Engineer: The target is a bacterial 4-oxalocrotonate tautomerase-like domain-containing protein, with this sequence: MPHIAVKMFPGRTEEQKQEFAAKVVEAAKTILGSSDASLSVSISEVEPAEWDARVYDPEIAANESMLYKRPGYGALAQS

The starting antibody Fv, numbered sequentially along each chain, is: VH: QVQLVQSGAEVKKPGASVKVSCKASGYNFTKHEMNWVRQAPGQGLEWMGLIYAKYDVTNYAQKLQGRVTMTTDTSTSTAYMELRSLRSDDTAVYYCARGASMQGFDYWGQGTLVTVSS VL: DIQMTQSPSSLSASVGDRVTITCKASQNVDEGLGWYQQKPGKAPKRLIYSINYLDSGVPSRFSGSGSGTEFTLTISNLQPEDFATYYCQQALFRPFTFGQGTKLEIK

Analyst: All structures and binding outcomes here are computed, not measured.

Engineer: How would you describe the impact of VH A100L with VL Y53L?

Analyst: Strongly negative, the predictions say. VL Tyr53 in CDR-L2 hydrogen-bonds to target Glu47 and lies against Pro48, while VH Ala100 in CDR-H3 only grazes target Asp52. The variant has no reliable modelled placement. Leucine cannot make the tyrosine's hydrogen bond and may crowd position 100, so either replacement could be responsible.

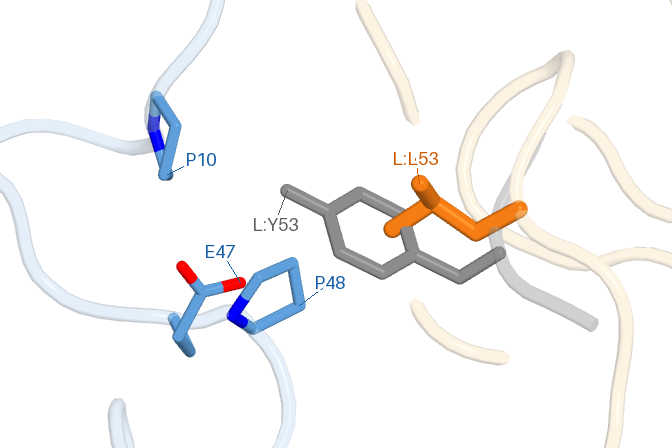
VL Y53L near target Pro10, Glu47 and Pro48, with the old side chain gray, the new one orange and target residues blue. Here and below, any dashes link polar atoms that lie close in one sampled model; the text counts only contacts that most of the models share.

Engineer: Which way does VH S101Q with VL L92Y move binding?

Analyst: Sharply downward, by prediction. VH Ser101 hydrogen-bonds to target Asp52 through backbone and side chain, and both it and VL Leu92 in CDR-L3 rest against target Tyr73. The new complex is too uncertain to read, but two larger side chains may overfill that space.

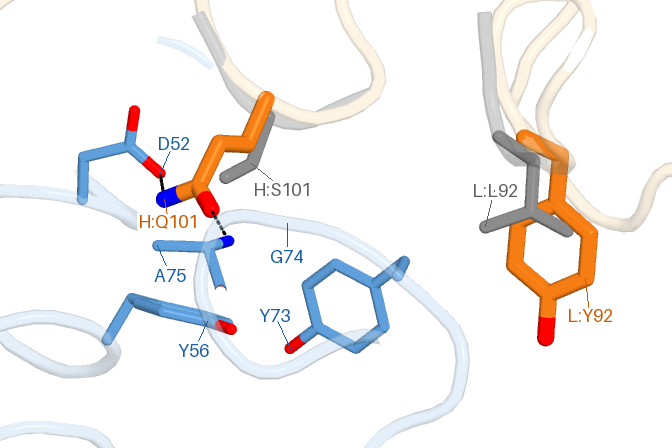
VH S101Q and VL L92Y with target Asp52, Tyr56, Tyr73, Gly74 and Ala75.

Engineer: With VH N59S and VL L92W, would the binder hold on more firmly?

Analyst: No, less firmly in the prediction. VH position 59 in CDR-H2 only brushes target Ser79 either way, and VL Trp92 meets target Tyr73 as leucine does. The contacts don't explain the loss.

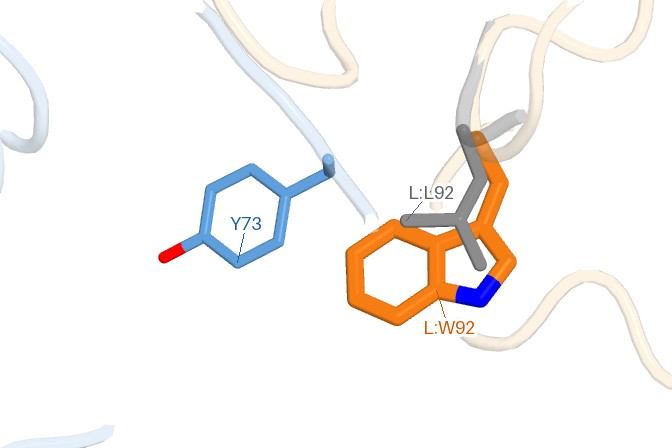
VL L92W beside target Tyr73.

Engineer: Say whether VH V57L with VH Q103I raises binding.

Analyst: It is predicted to, and this candidate becomes the working design. In CDR-H2, Leu57 settles against target Ala75, which valine hardly reaches. In CDR-H3, Ile103 gives up glutamine's hydrogen bond to the target Pro48 backbone but covers both Pro48 and Ala49. Nonpolar side chains plausibly suit these small nonpolar residues, though the credit belongs to the pair.

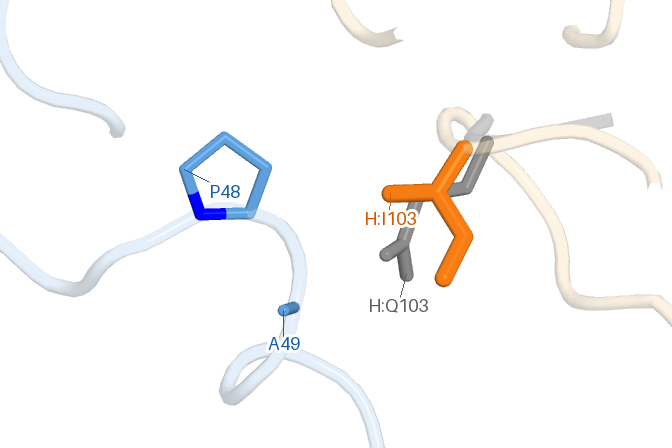
VH Q103I against target Pro48 and Ala49.

Engineer: Where does VH M102W land relative to the working design?

Analyst: On par, as computed, so methionine stays. Met102 in CDR-H3 touches target Phe9. Tryptophan keeps that, adds Trp51, Asp52, Tyr56 and Tyr73, and hydrogen-bonds to the Pro48 backbone. VL Tyr53 also gains packing with target Glu47, and VL Phe93 with Tyr73. Why all this brings no advantage is unclear.

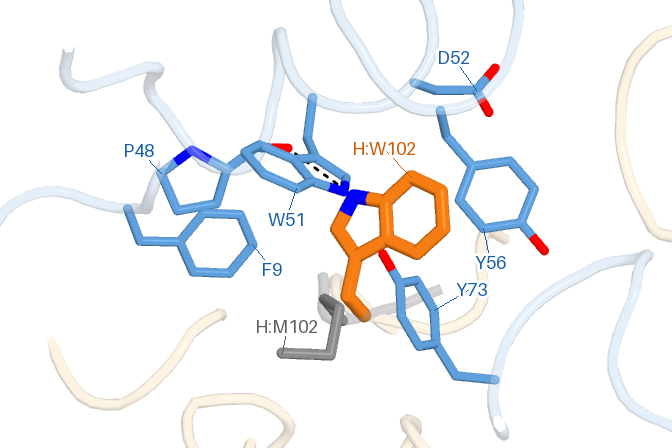
VH M102W among target Phe9, Pro48, Trp51, Asp52, Tyr56 and Tyr73.

Engineer: Should I prioritize VH L57I with VL S50W?

Analyst: No, predicted binding falls steeply. VH Leu57 contacts target Ala75, and little VL Ser50 in CDR-L2 sits against target Pro48. After the replacements, the binder finds no dependable position. Tryptophan may be too large for serine's spot, but isoleucine's different branching could also matter.

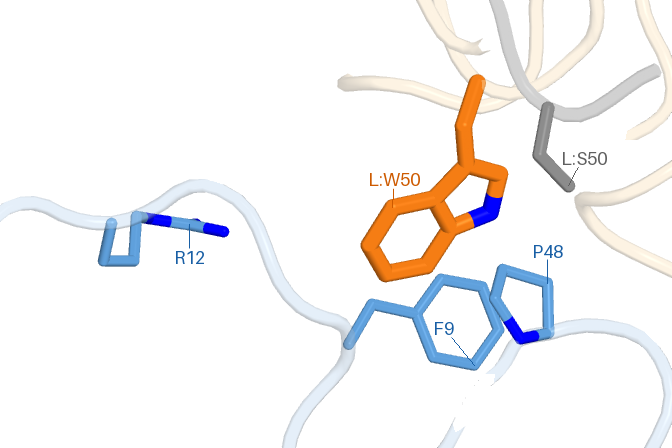
VL S50W near target Phe9, Arg12 and Pro48.

Engineer: What impact does VH A100G have?

Analyst: Negligible, according to the prediction, and alanine stays. Both residues only skim target Asp52, so the methyl group seems to contribute little.

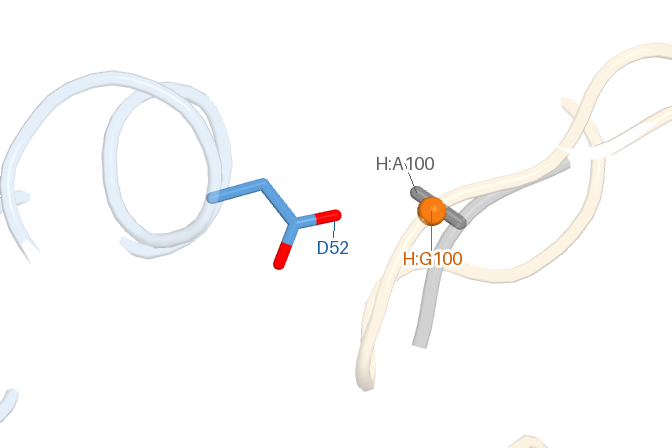
VH A100G beside target Asp52.

Engineer: In what direction, if any, does VH Y55W with VL Y49N move binding?

Analyst: Downward, as modelled. VH Tyr55 in CDR-H2 hydrogen-bonds to target Asp57 and leans on Ala61 and Ala75. Tryptophan touches the same residues but loses the bond. In the VL framework, Tyr49 lightly touches target Pro48 and Ala49, and asparagine keeps only the faint Pro48 contact. Removing a hydroxyl partner from a carboxylate is a plausible cost, though the pairing leaves that unproven.

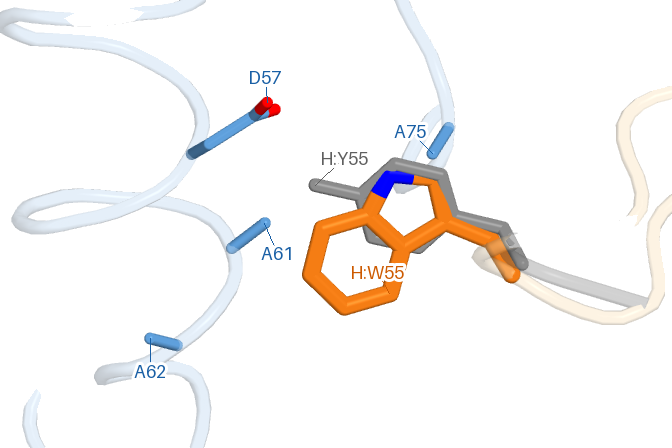
VH Y55W with target Asp57, Ala61, Ala62 and Ala75.

Engineer: Would VL E31Q give a firmer hold?

Analyst: No, the predicted hold is about the same, so glutamate stays. Glu31 in CDR-L1 rests on target Phe9 and forms a salt bridge with Arg12. Glutamine keeps the Phe9 contact and hydrogen-bonds to Arg12 and the Pro10 backbone. Neutral hydrogen bonds apparently make up for the charge pair.

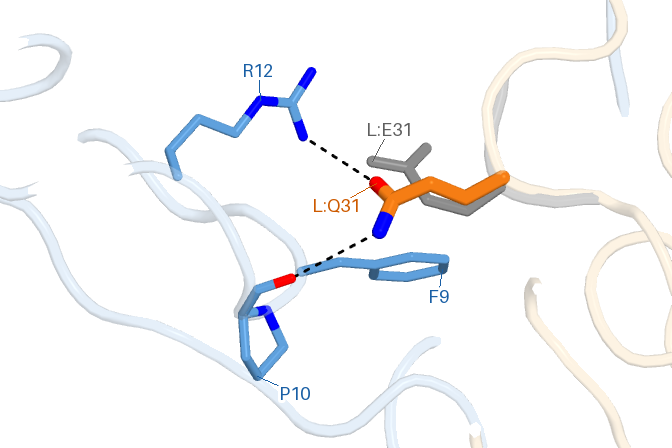
VL E31Q with target Phe9, Pro10 and Arg12.

Engineer: Does VH I103T raise binding?

Analyst: It doesn't; computed binding is essentially flat, and isoleucine stays. Threonine, also branched but smaller and more polar, keeps target Pro48 and lets go of Ala49. That suggests the Ala49 contact is dispensable for this position.

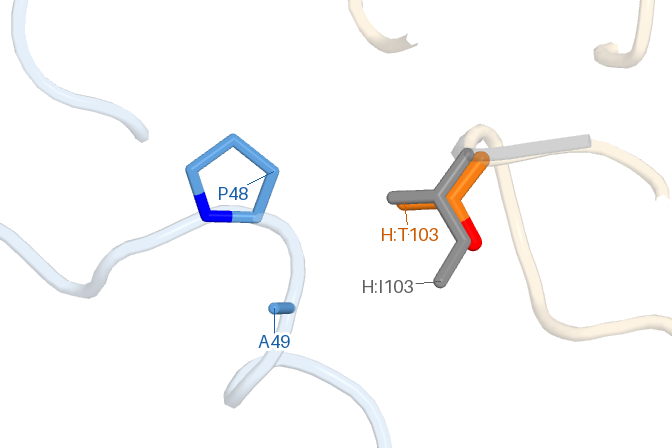
VH I103T beside target Pro48 and Ala49.

Engineer: Where does VL Y49R with VL S50N land?

Analyst: Far below the working design in predicted binding. VL Tyr49 and Ser50 face target Pro48 and Ala49, at the start of a helix, and the variant cannot be placed there with any certainty. A positive charge and a larger polar neighbor may suit this nonpolar patch poorly.

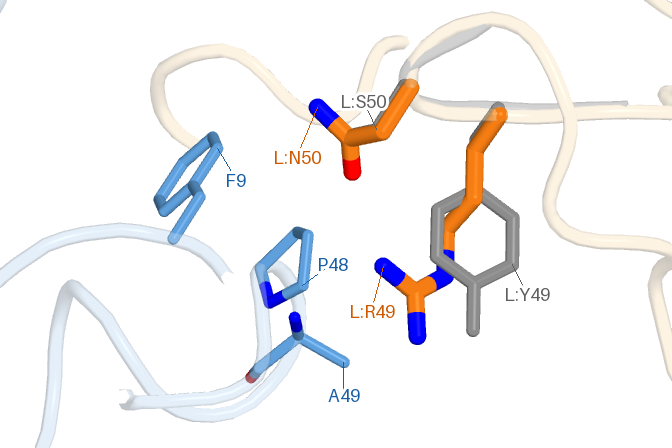
VL Y49R and S50N laid onto the earlier design's pose, near target Phe9, Pro48 and Ala49.

Engineer: Is VH N59Y with VL Y53E one to prioritize?

Analyst: No, expected binding drops heavily, with no trustworthy arrangement of the complex. Glutamate removes the VL ring that covers target Pro48 and would put a negative charge beside Glu47, tyrosine's hydrogen-bond partner. Repulsion is a reasonable guess, but VH Tyr59 also adds bulk where asparagine scarcely meets target Ser79.

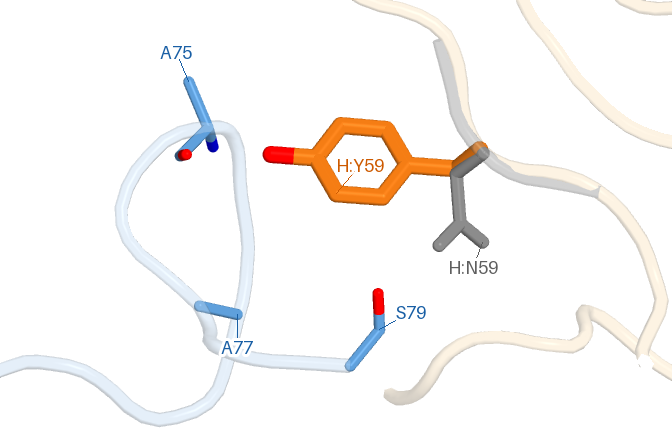
VH N59Y laid onto the earlier design's pose, near target Ala75, Ala77 and Ser79.

Engineer: How would you describe the effect of VL L92D with VL R94K?

Analyst: Very negative, most likely. In the working design's CDR-L3, Leu92 contacts target Tyr73, and Arg94 hydrogen-bonds to the backbone of Gly74 and Ala77. The model offers no credible fit for the variant. Aspartate is a poor partner for an aromatic face, and lysine keeps the charge without arginine's broad spread of hydrogen-bond donors. Either could hurt.

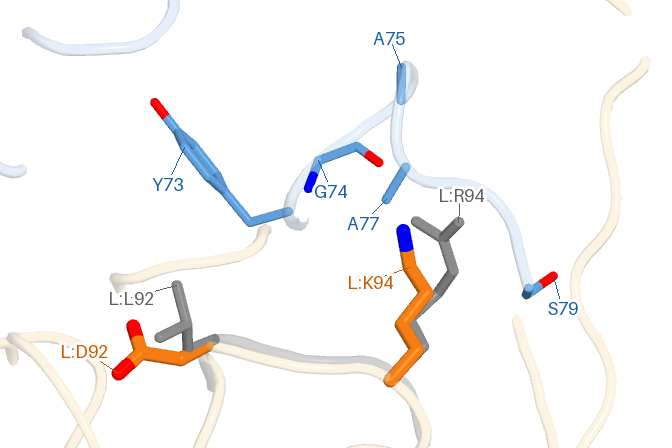
VL L92D and R94K laid onto the earlier design's pose, with target Tyr73, Gly74, Ala75, Ala77 and Ser79.

Engineer: Which way, if any, does VH S101T shift binding?

Analyst: Upward, by prediction, and it joins the working design. Although Ser101 is well engaged in the starting complex, in the design it now belongs to it only grazes target Asp52, Tyr73 and Gly74. Threonine restores the backbone and side-chain hydrogen bonds to Asp52 and the packing against Tyr73. Its methyl group may steady the hydroxyl while adding little bulk.

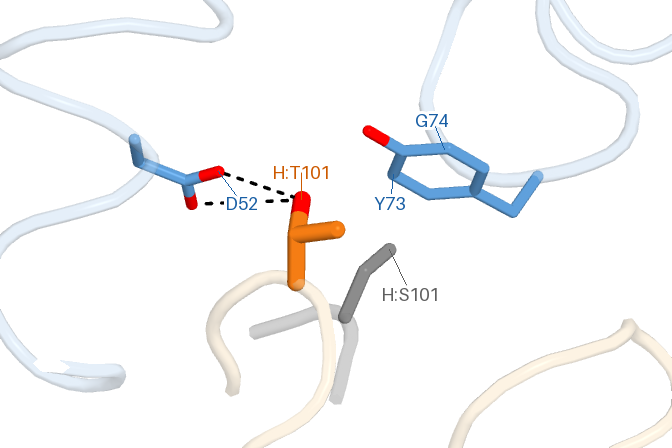
VH S101T with target Asp52, Tyr73 and Gly74.

Engineer: Would the binder grip more firmly with VH K31S and VH A53L?

Analyst: No, about as firmly in the model, and the pair is not kept. Position 31 in CDR-H1 and position 53 in CDR-H2 make no lasting target contact before or after. VH Thr101 picks up target Tyr56, without evident benefit.

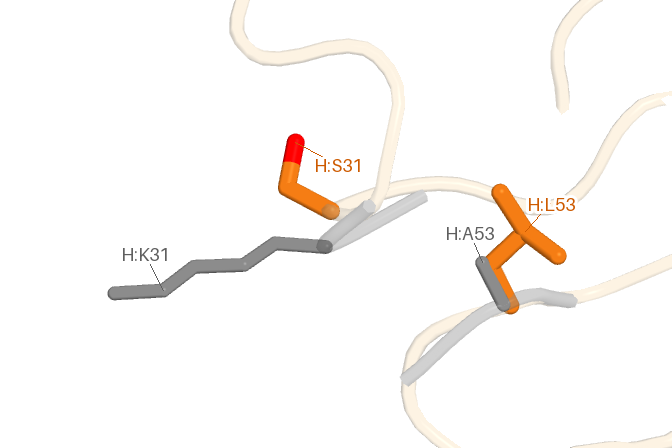
VH K31S and A53L, with no target residue close enough to be drawn.

Engineer: Say whether VH K31S with VH M102I raises binding.

Analyst: It does in the prediction, and both carry forward. Ser31 again stays clear of the target, while Ile102 keeps methionine's contact with target Phe9 and adds Tyr73. That makes isoleucine the likelier contributor, though it is never tried alone. Tryptophan also reaches Tyr73 without a gain, so compact shape may matter more than the contact itself.

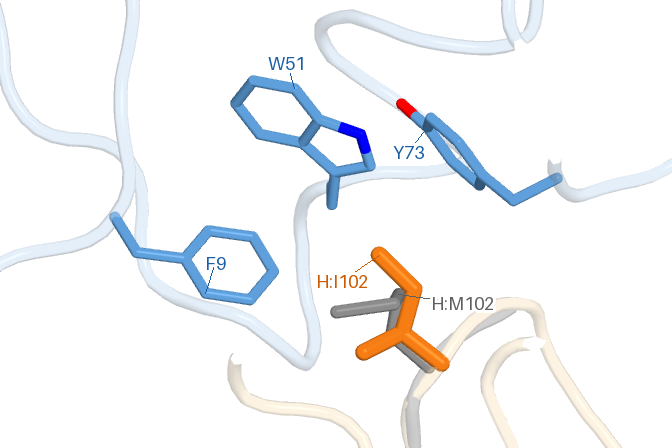
VH M102I among target Phe9, Trp51 and Tyr73.

Engineer: Where does VL Y49K with VL R94Y stand against the working design?

Analyst: Far below it, as computed. VL Tyr49 now rests on target Ala49, which lysine hardly touches. VL Tyr94 lies against target Gly74 but loses arginine's hydrogen bonds to the Gly74 and Ala77 backbone. Packing seems a poor substitute for those bonds, although both sites weaken together.

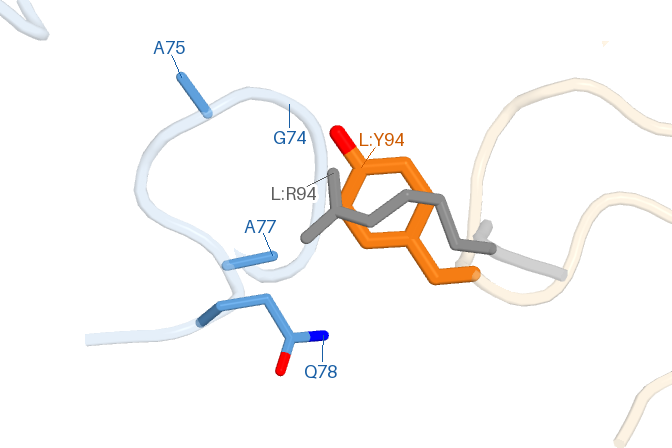
VL R94Y with target Gly74, Ala75, Ala77 and Gln78.

Engineer: Should I prioritize VL L92K with VL F93L?

Analyst: There is no particular reason to; predicted binding is about unchanged, and the working design stands. Lys92 trades leucine's packing on target Tyr73 for glancing contacts with Tyr73 and Gly74. Leu93 keeps phenylalanine's contact with Tyr73 but loses Gly72. This part of CDR-L3 apparently tolerates looser packing.

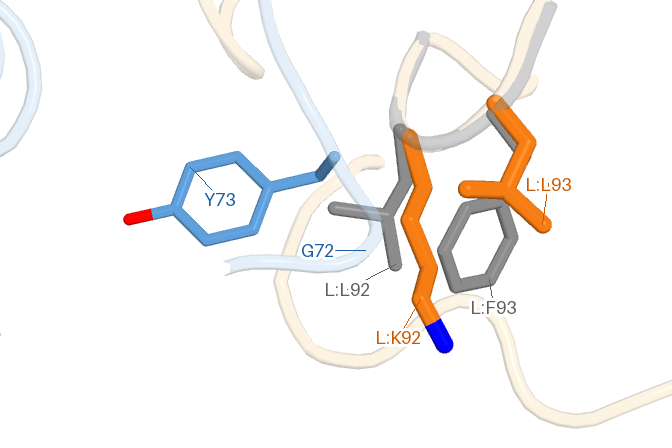
VL L92K and F93L near target Gly72 and Tyr73.

Engineer: Which design is best overall?

Analyst: The one carrying VH K31S, V57L, S101T, M102I and Q103I, with VL unchanged. It is predicted to bind far better than the start, with moderate confidence in the modelled interface. Its sequence is: VH: QVQLVQSGAEVKKPGASVKVSCKASGYNFTSHEMNWVRQAPGQGLEWMGLIYAKYDLTNYAQKLQGRVTMTTDTSTSTAYMELRSLRSDDTAVYYCARGATIIGFDYWGQGTLVTVSS VL: DIQMTQSPSSLSASVGDRVTITCKASQNVDEGLGWYQQKPGKAPKRLIYSINYLDSGVPSRFSGSGSGTEFTLTISNLQPEDFATYYCQQALFRPFTFGQGTKLEIK

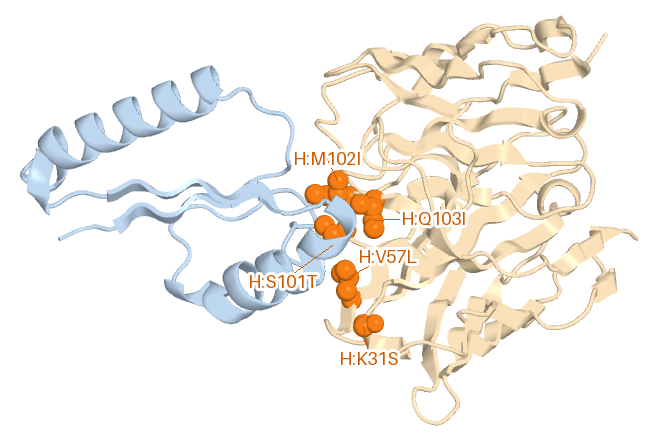
The whole final complex, with the target pale blue, the binder pale orange and side chains that differ from the start as orange spheres.

Engineer: What does this target want from a binder?

Analyst: The predictions favor compact, branched side chains in CDR-H3. That means threonine at VH 101 for target Asp52 and Tyr73, isoleucine at VH 102 for Phe9 and Tyr73, and isoleucine or threonine at VH 103 for Pro48. VH Leu57 arrives with a gain, but its Ala75 contact is not among the final design's main ones.

Around that core, they favor keeping polar partners. VH Lys54 forms a salt bridge with target Asp57, and VH Tyr55 hydrogen-bonds to it. VL Tyr53 serves target Glu47, VL Arg94 holds the Gly74 and Ala77 backbone, and glutamate or glutamine at VL 31 meets Arg12. VL Tyr49 and a small VL Ser50 cover target Ala49 and Pro48.

They disfavor candidates that replace VL Tyr53 or Arg94, enlarge VL 50, put a positive charge at VL 49, or bring an aromatic ring or aspartate to VL 92. Those warnings all come from paired replacements, so the blame on any single position remains an inference.